The target is a DUF3892 domain-containing protein from Alphaproteobacteria.

Target sequence: MTRRITCIVKLPTHEDRHRRIEAVGGSGWQDTEETAIANVKRDPEAYIVIEQGKTAKVIVRKHDGREYLKTQNDRFLPDNLLELDDCN

Starting binder, a nanobody numbered sequentially along its chain: EVQLVESGGGLVQPGGSLRLSCTTSTSISSLRYTGWYRQAPGKQRELVASITDDGDIGYADSMKGRFTISRDNARNTVFLEMNNLTTEDTAVYYCNALKLQSNGFFKRYWGQGTQVTVSS

All structures here are computed, and every statement about binding comes from assessing those modelled interfaces, not from measurement.

## Variant 1: positions 33 and 107

The binder receives Y33->G in CDR1 and K107->R in CDR3. Y33 rests against target L11, while K107 only grazes target N88. Predicted affinity is essentially unchanged, and the starting design remains the reference.

Neither new residue holds a steady contact, but binder R32 now lies against L11. The hydrocarbon part of its side chain may make up for the missing ring.

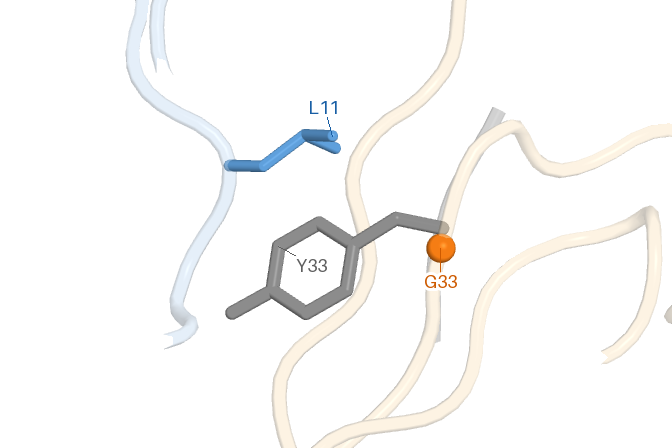
Y33->G beside target L11, with the old side chain in gray, the new one in orange and the target in blue. Each close-up shows one of several predicted models, with close polar atoms joined by dashes; the description keeps to bonds found in a majority of the models.

## Variant 2: positions 32 and 105

R32->N replaces an arginine that lies along target E22 and forms a salt bridge with it. F105->M replaces a CDR3 ring that covers target G28, W29 and Q30. The pair lowers predicted affinity.

The binder cannot be placed reliably, so its new contacts are unknown. A short, neutral asparagine cannot reproduce the salt bridge, although losing the ring may also matter.

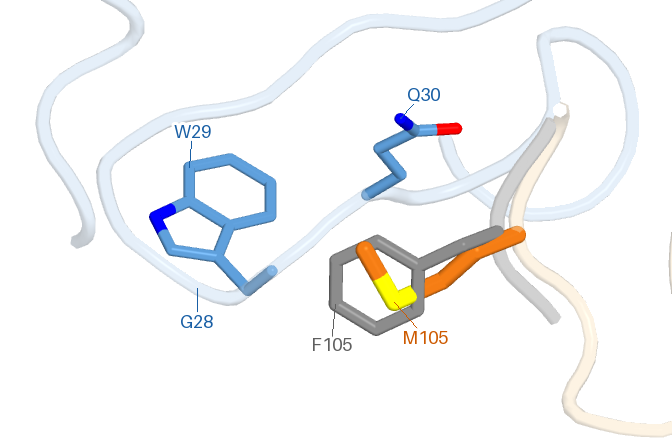
F105->M with target G28, W29 and Q30.

## Variant 3: positions 33, 98, 104 and 106

Y33->A is combined with L98->Y, G104->R and F106->W in CDR3. In the reference, Y33 meets target L11, L98 meets target V9, and G104 brushes target Q30. F106 sits against target V9, E22 and A23, with a backbone hydrogen bond to Q30. Predicted affinity is much lower.

No dependable binding geometry emerges. Since L98 and F106 share V9, enlarging both may crowd this patch, but four simultaneous mutations leave the cause open.

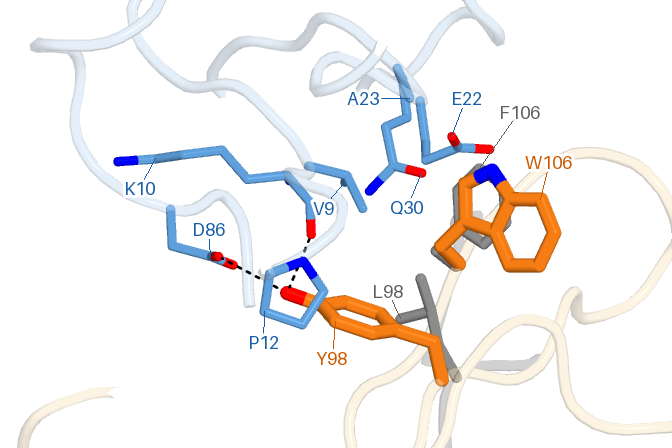
F106->W and L98->Y near target V9, E22, A23 and Q30.

## Variant 4: positions 32 and 100

R32->H alters the partner of target E22, and L100->F enlarges a CDR3 residue at the edge of target T32. This variant has lower predicted affinity than the reference.

Its placement on the target is uncertain. Histidine is shorter than arginine and mostly uncharged at neutral pH, so it probably pairs poorly with E22. The effect of the phenylalanine cannot be separated out.

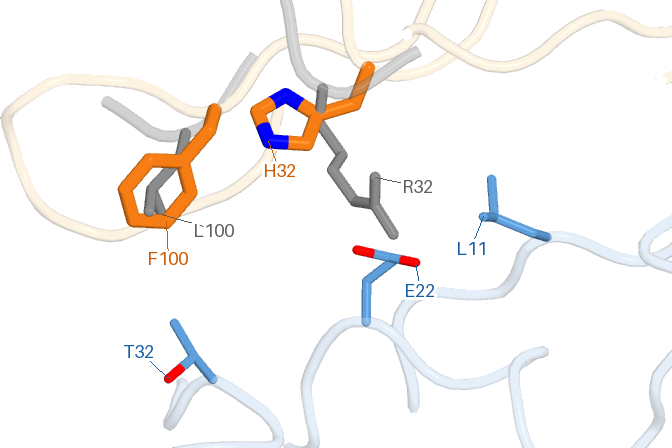
R32->H and L100->F with target L11, E22 and T32.

## Variant 5: positions 104 and 106

G104->Q adds a side chain beside target Q30, and F106->K replaces the ring seated on target V9, E22 and A23. Predicted affinity falls sharply.

The model offers no trustworthy contacts. Lysine might seem a natural partner for E22, but a flexible, charged chain is probably a poor substitute for a flat ring against valine and alanine.

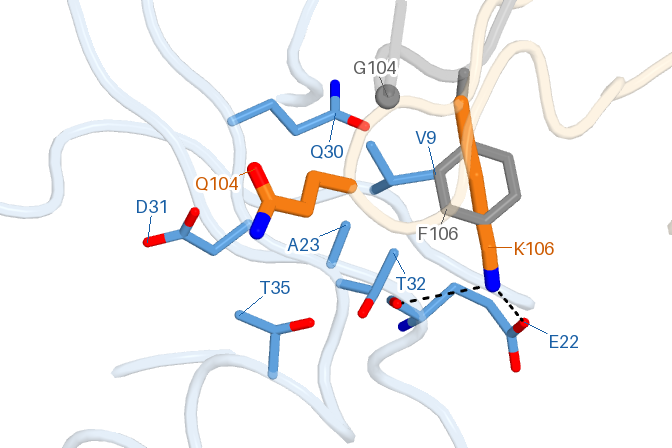
F106->K and G104->Q near target V9, E22, A23 and Q30.

## Variant 6: positions 33, 56, 59 and 105

Y33->F and F105->G alter the contacts with target L11 and the target's G28 to Q30 stretch. In CDR2, D56->V replaces the salt-bridge partner of target R19, and Y59->T a residue that skims target T13. The result is lower predicted affinity.

The complex is too uncertain to read. Losing the whole side chain at 105 and losing the charge at 56 are both plausible costs.

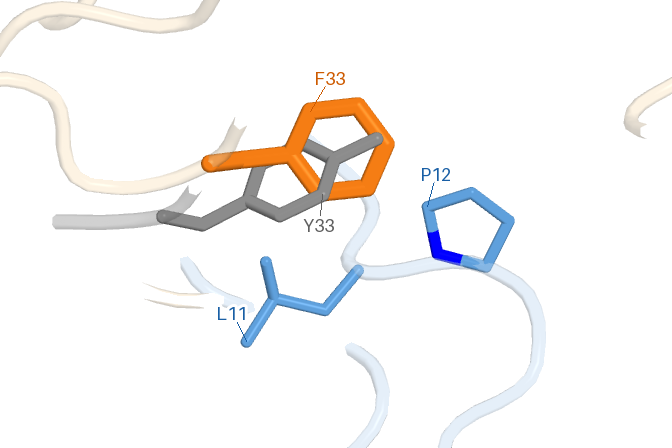
Y33->F with target L11 and P12.

## Variant 7: positions 59 and 105

Y59->L and F105->I make two aromatic residues aliphatic. The first is in marginal contact with target T13, and the second spans target G28, W29 and Q30. Predicted affinity stays about level, and the reference is kept.

L59 still skims T13, while I105 reaches only Q30. A hydrophobic side chain covering part of this surface appears to be enough here.

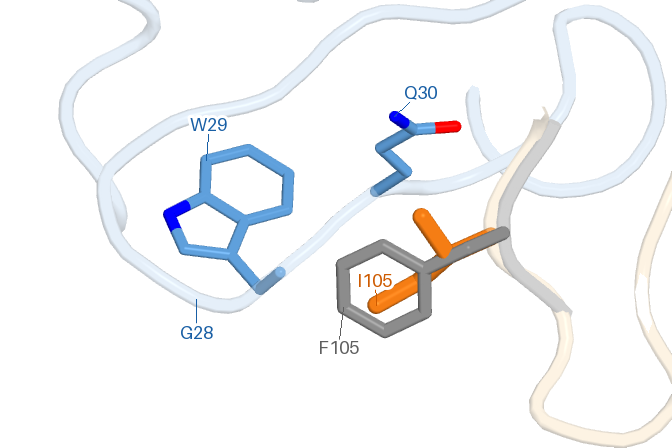
F105->I with target G28, W29 and Q30.

## Variant 8: positions 56 and 108

D56->Y in CDR2 and R108->N in CDR3 replace residues that form salt bridges with target R19 and D86, respectively. Predicted affinity is higher, and this variant becomes the reference.

Y56 lies against target H14 and hydrogen-bonds to the backbone of target E15, whereas N108 only grazes target N88. The new loop contacts seem the likelier source of the gain. Exposed salt bridges often contribute little, because their charges are already well solvated by water.

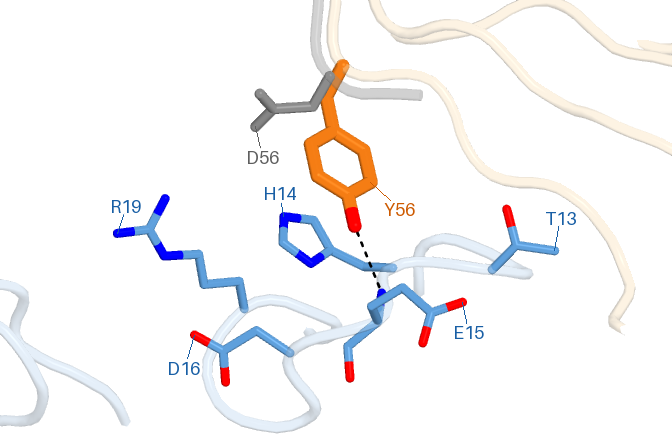
D56->Y near target H14, E15 and R19.

## Variant 9: positions 53, 56, 102 and 108

Y56->E replaces the ring at target H14 and E15, and N108->K the residue near target N88. D53->R in CDR2 and S102->R in CDR3 alter residues without a steady target partner. Predicted affinity rises again, and all four mutations pass into the reference.

E56 touches H14 and hydrogen-bonds to it. K108 lies along N88 and restores a salt bridge to target D86, while binder K64 loses one to target E15. The new polar pairings may explain the gain. Neither arginine makes a lasting contact, though both could act through overall charge.

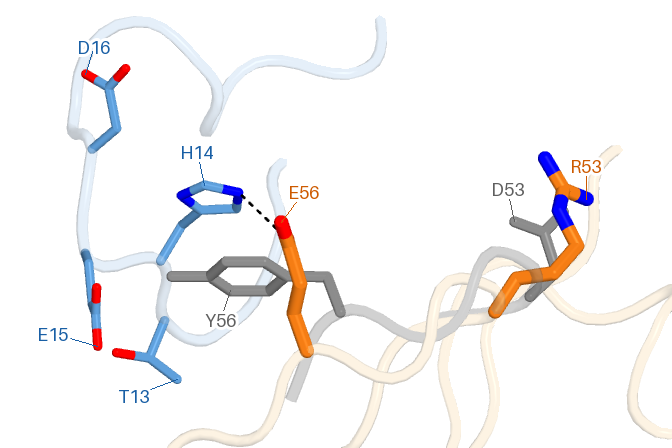
Y56->E and D53->R with target T13, H14, E15 and D16.

## Variant 10: positions 32 and 52

R32->Y replaces the arginine that now touches target L11 as well as pairing with target E22. T52->N alters a CDR2 residue that also rests on L11. Together they give lower predicted affinity.

Y32 still meets E22 but cannot form a salt bridge, and N52 only brushes target L11 and H14. Binder L100 loses its contact with target T32, while binder K64 regains its bridge to target E15. The lost charge pair at E22 and the looser fit around L11 probably outweigh that recovery.

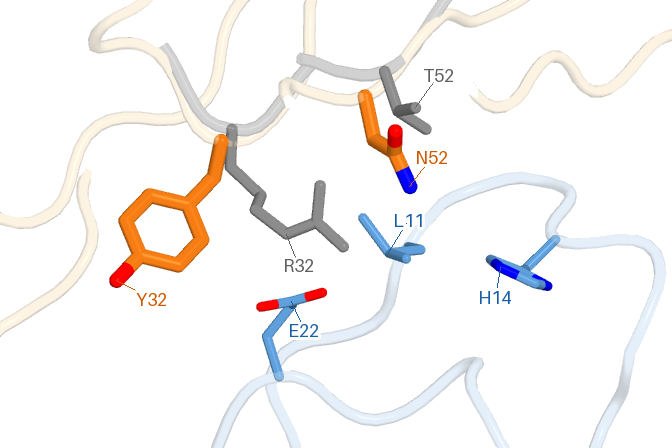
R32->Y and T52->N with target L11, H14 and E22.

## Variant 11: positions 100 and 108

L100->Y enlarges the residue on target T32. K108->R exchanges the cation that pairs with target D86 and lies along target N88. Predicted affinity is far lower.

Both new residues keep the same partners, so the contacts do not explain the loss. Even a substitution that conserves charge cannot be assumed harmless, although the tyrosine may equally be responsible.

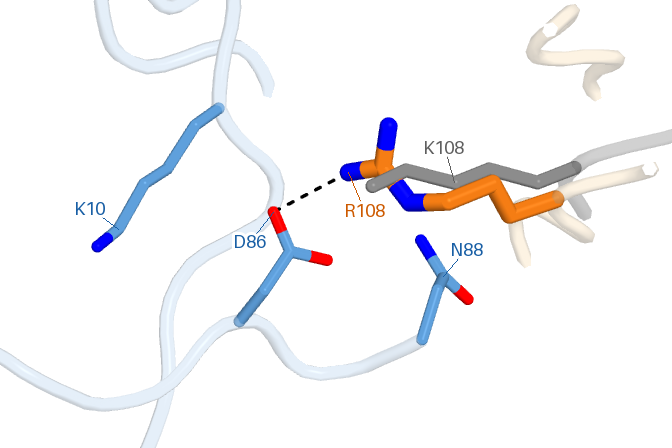
K108->R with target K10, D86 and N88.

## Variant 12: positions 32 and 33

R32->Y and Y33->R swap two CDR1 neighbours. R32 engages target E22 and L11, and Y33 covers target L11 and P12. The swap lowers predicted affinity greatly.

No reliable arrangement of the complex is found. The likely difficulty is that the charge leaves its acidic partner for a position facing nonpolar side chains.

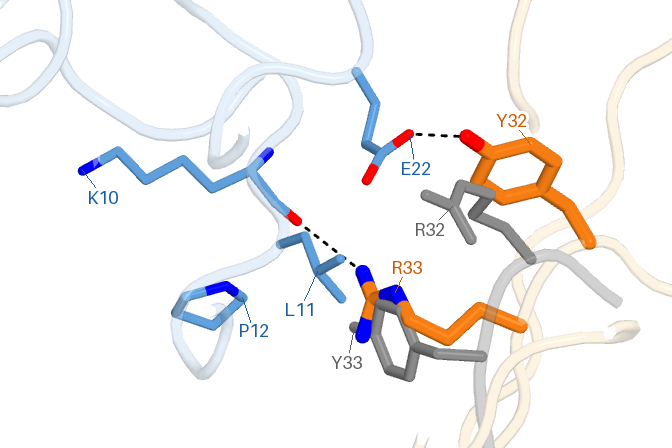
Y33->R and R32->Y with target K10, L11, P12 and E22.

## Variant 13: positions 56 and 108

E56->D shortens the hydrogen-bond partner of target H14, and K108->N neutralizes the residue at target D86 and N88. Predicted affinity drops steeply.

D56 makes only glancing contact with target H14 and R19, and N108 with N88. The D86 bridge is gone, and binder T52 leaves target L11. Asparagine was acceptable alongside Y56 in variant 8, so the cost may come from weakening both sites at once.

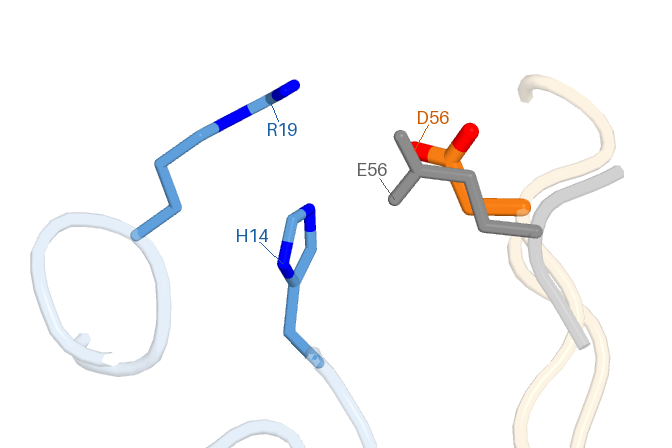
E56->D with target H14 and R19.

## Variant 14: positions 33, 52, 56 and 104

The mutations are Y33->W, T52->G, E56->D and G104->F. Y33 covers target L11 and P12, T52 adjoins L11, E56 bonds to target H14, and G104 brushes target Q30. Predicted affinity comes out lower.

W33 keeps both partners, D56 bonds to H14 and pairs with target R19, and F104 remains peripheral. Binder S50 gains target P12, but G52 has no steady contact. That gap, or the flexibility of glycine, may be the cost, though the contacts give no clear answer.

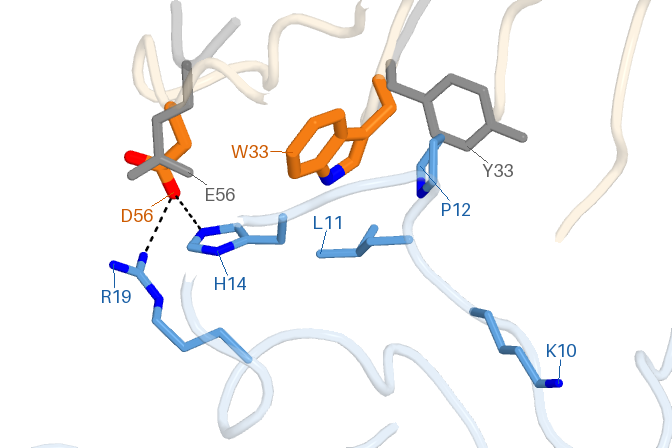
Y33->W and E56->D near target L11, P12, H14 and R19.

## Variant 15: positions 33 and 106

Y33->L removes the ring on target L11 and P12, and F106->M the ring on target V9, E22 and A23. The variant's predicted affinity is much lower.

Its binding mode is unresolved. Both replacements are hydrophobic, which suggests that shape also matters at one or both sites. The tolerance of glycine at 33 in variant 1 points tentatively to 106.

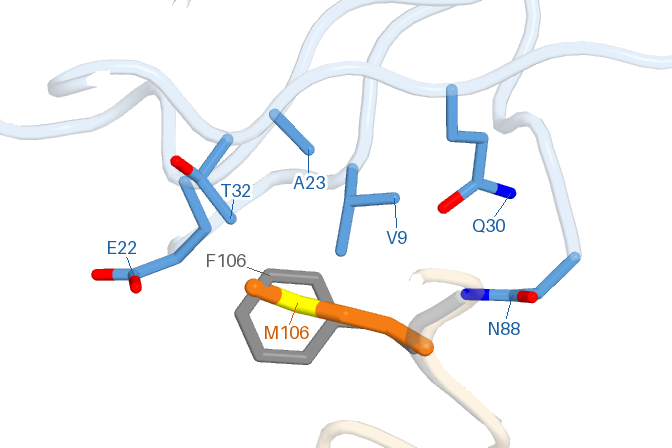
F106->M near target V9, E22, A23 and Q30.

## Variant 16: positions 34 and 57

T34->V in CDR1 and I57->P in CDR2 alter residues that have no lasting contact with the target. Predicted affinity is higher, making this the new reference.

Neither new residue engages the target, and binder R32 and T52 both lose contact with target L11, so direct contacts do not account for the gain. Proline may restrain the CDR2 backbone, and valine may improve the binder's internal packing.

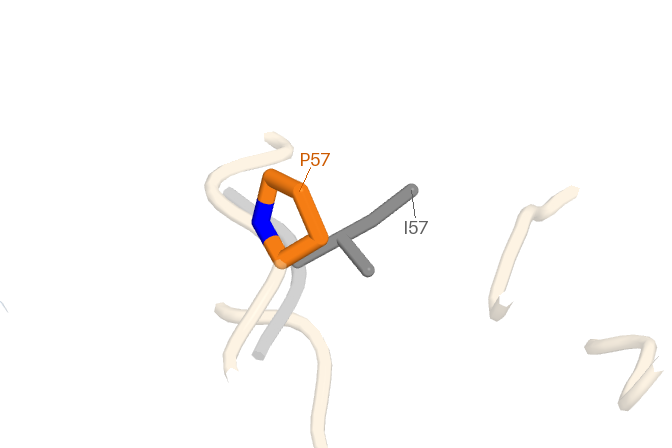
I57->P, with no target residue close enough to be drawn.

## Variant 17: positions 33, 57, 58 and 106

Y33->E puts an acid at the position facing target L11 and P12, and F106->L replaces the ring on target V9, E22 and A23. P57->Q alters a residue without a target partner, and G58->H one that grazes target T13. A large fall in predicted affinity follows.

The new contacts cannot be assigned with confidence. A charge against nonpolar residues, the missing ring at 106 and the loss of proline could each contribute.

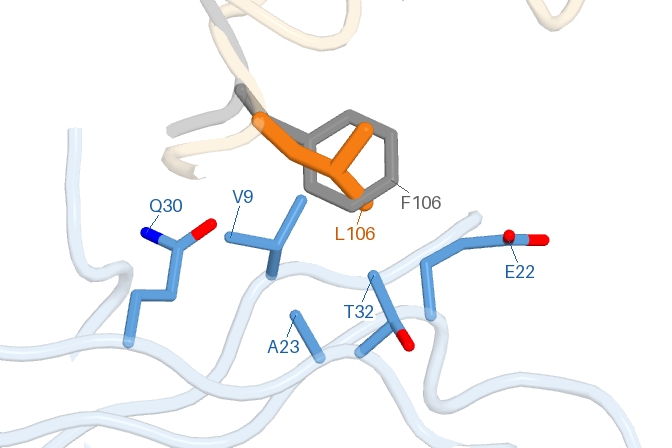
F106->L near target V9, E22, A23 and Q30.

## Variant 18: positions 59 and 105

Y59->D alters a residue on the fringe of target T13. F105->Y adds a hydroxyl to the ring over target G28, W29 and Q30. Predicted affinity is far below that of the reference.

Y105 keeps W29 and Q30 and hydrogen-bonds to the G28 backbone. D59 has no steady partner, and binder R32 regains target L11. These contacts do not explain so large a loss, though removing water from the new polar groups may be costly.

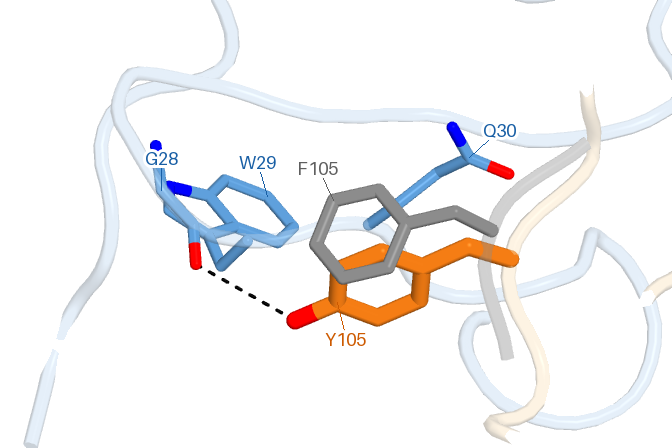
F105->Y with target G28, W29 and Q30.

## Variant 19: positions 32, 58, 59 and 106

R32->Y replaces the salt-bridge partner of target E22, and F106->N the ring on target V9, E22 and A23. G58->S and Y59->A alter two residues that lightly touch target T13. Predicted affinity is again much lower.

The model does not settle on a credible complex. Both binder side chains that enclose E22 change together, which probably undermines this part of the interface.

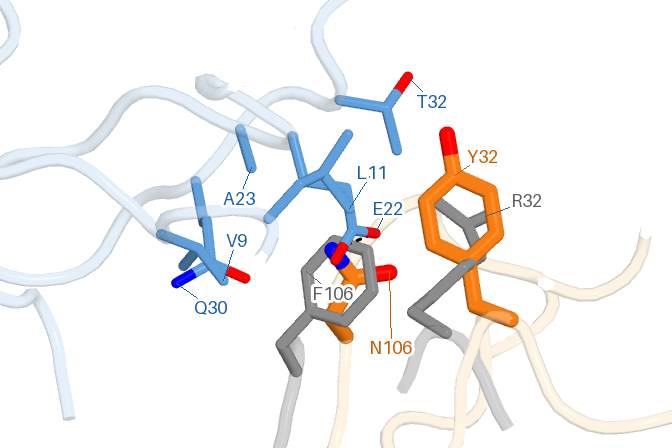
F106->N and R32->Y near target V9, L11, E22, A23 and Q30.

## What the target wants

The best design overall is variant 16, with far higher predicted affinity than the start and an interface modelled with moderate confidence. Its net mutations are T34->V, D53->R, D56->E, I57->P, S102->R and R108->K.

Final sequence: EVQLVESGGGLVQPGGSLRLSCTTSTSISSLRYVGWYRQAPGKQRELVASITRDGEPGYADSMKGRFTISRDNARNTVFLEMNNLTTEDTAVYYCNALKLQRNGFFKKYWGQGTQVTVSS

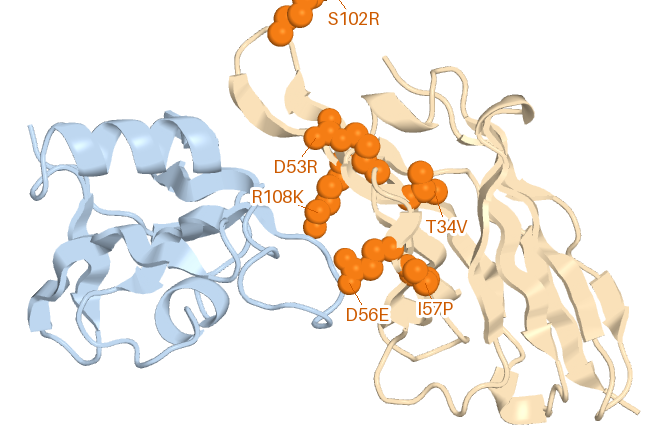
The final complex, with the target in pale blue, the binder in pale orange and side chains that differ from the start as orange spheres.

The predictions favor keeping binder F106 against target V9, E22 and A23, with its backbone bond to target Q30, and binder R32 paired with E22. Every variant replacing F106 has much lower predicted affinity, and every variant replacing R32 also loses ground, although other mutations always accompany them.

Around this pair, the favored surface is largely nonpolar. Binder L98 meets target V9, binder L100 meets target T32, and binder F105 covers target G28 to Q30, where isoleucine also appears tolerable. Binder Y33 lies on target L11 and P12, with binder L47 and S50 also against P12. Among polar residues, the predictions favor lysine at 108 for target D86, together with glutamate rather than aspartate at 56. That glutamate reaches target H14 when introduced, though the contact is not evident in the final model. Valine at 34 and proline at 57 are favored as a pair, perhaps for shaping the binder itself.

The combinations to avoid, on these predictions, are those that remove the charge at 32, resize or polarize 106, enlarge the leucines at 98 and 100, put a charge at 33, or join an acid at 59 with tyrosine at 105.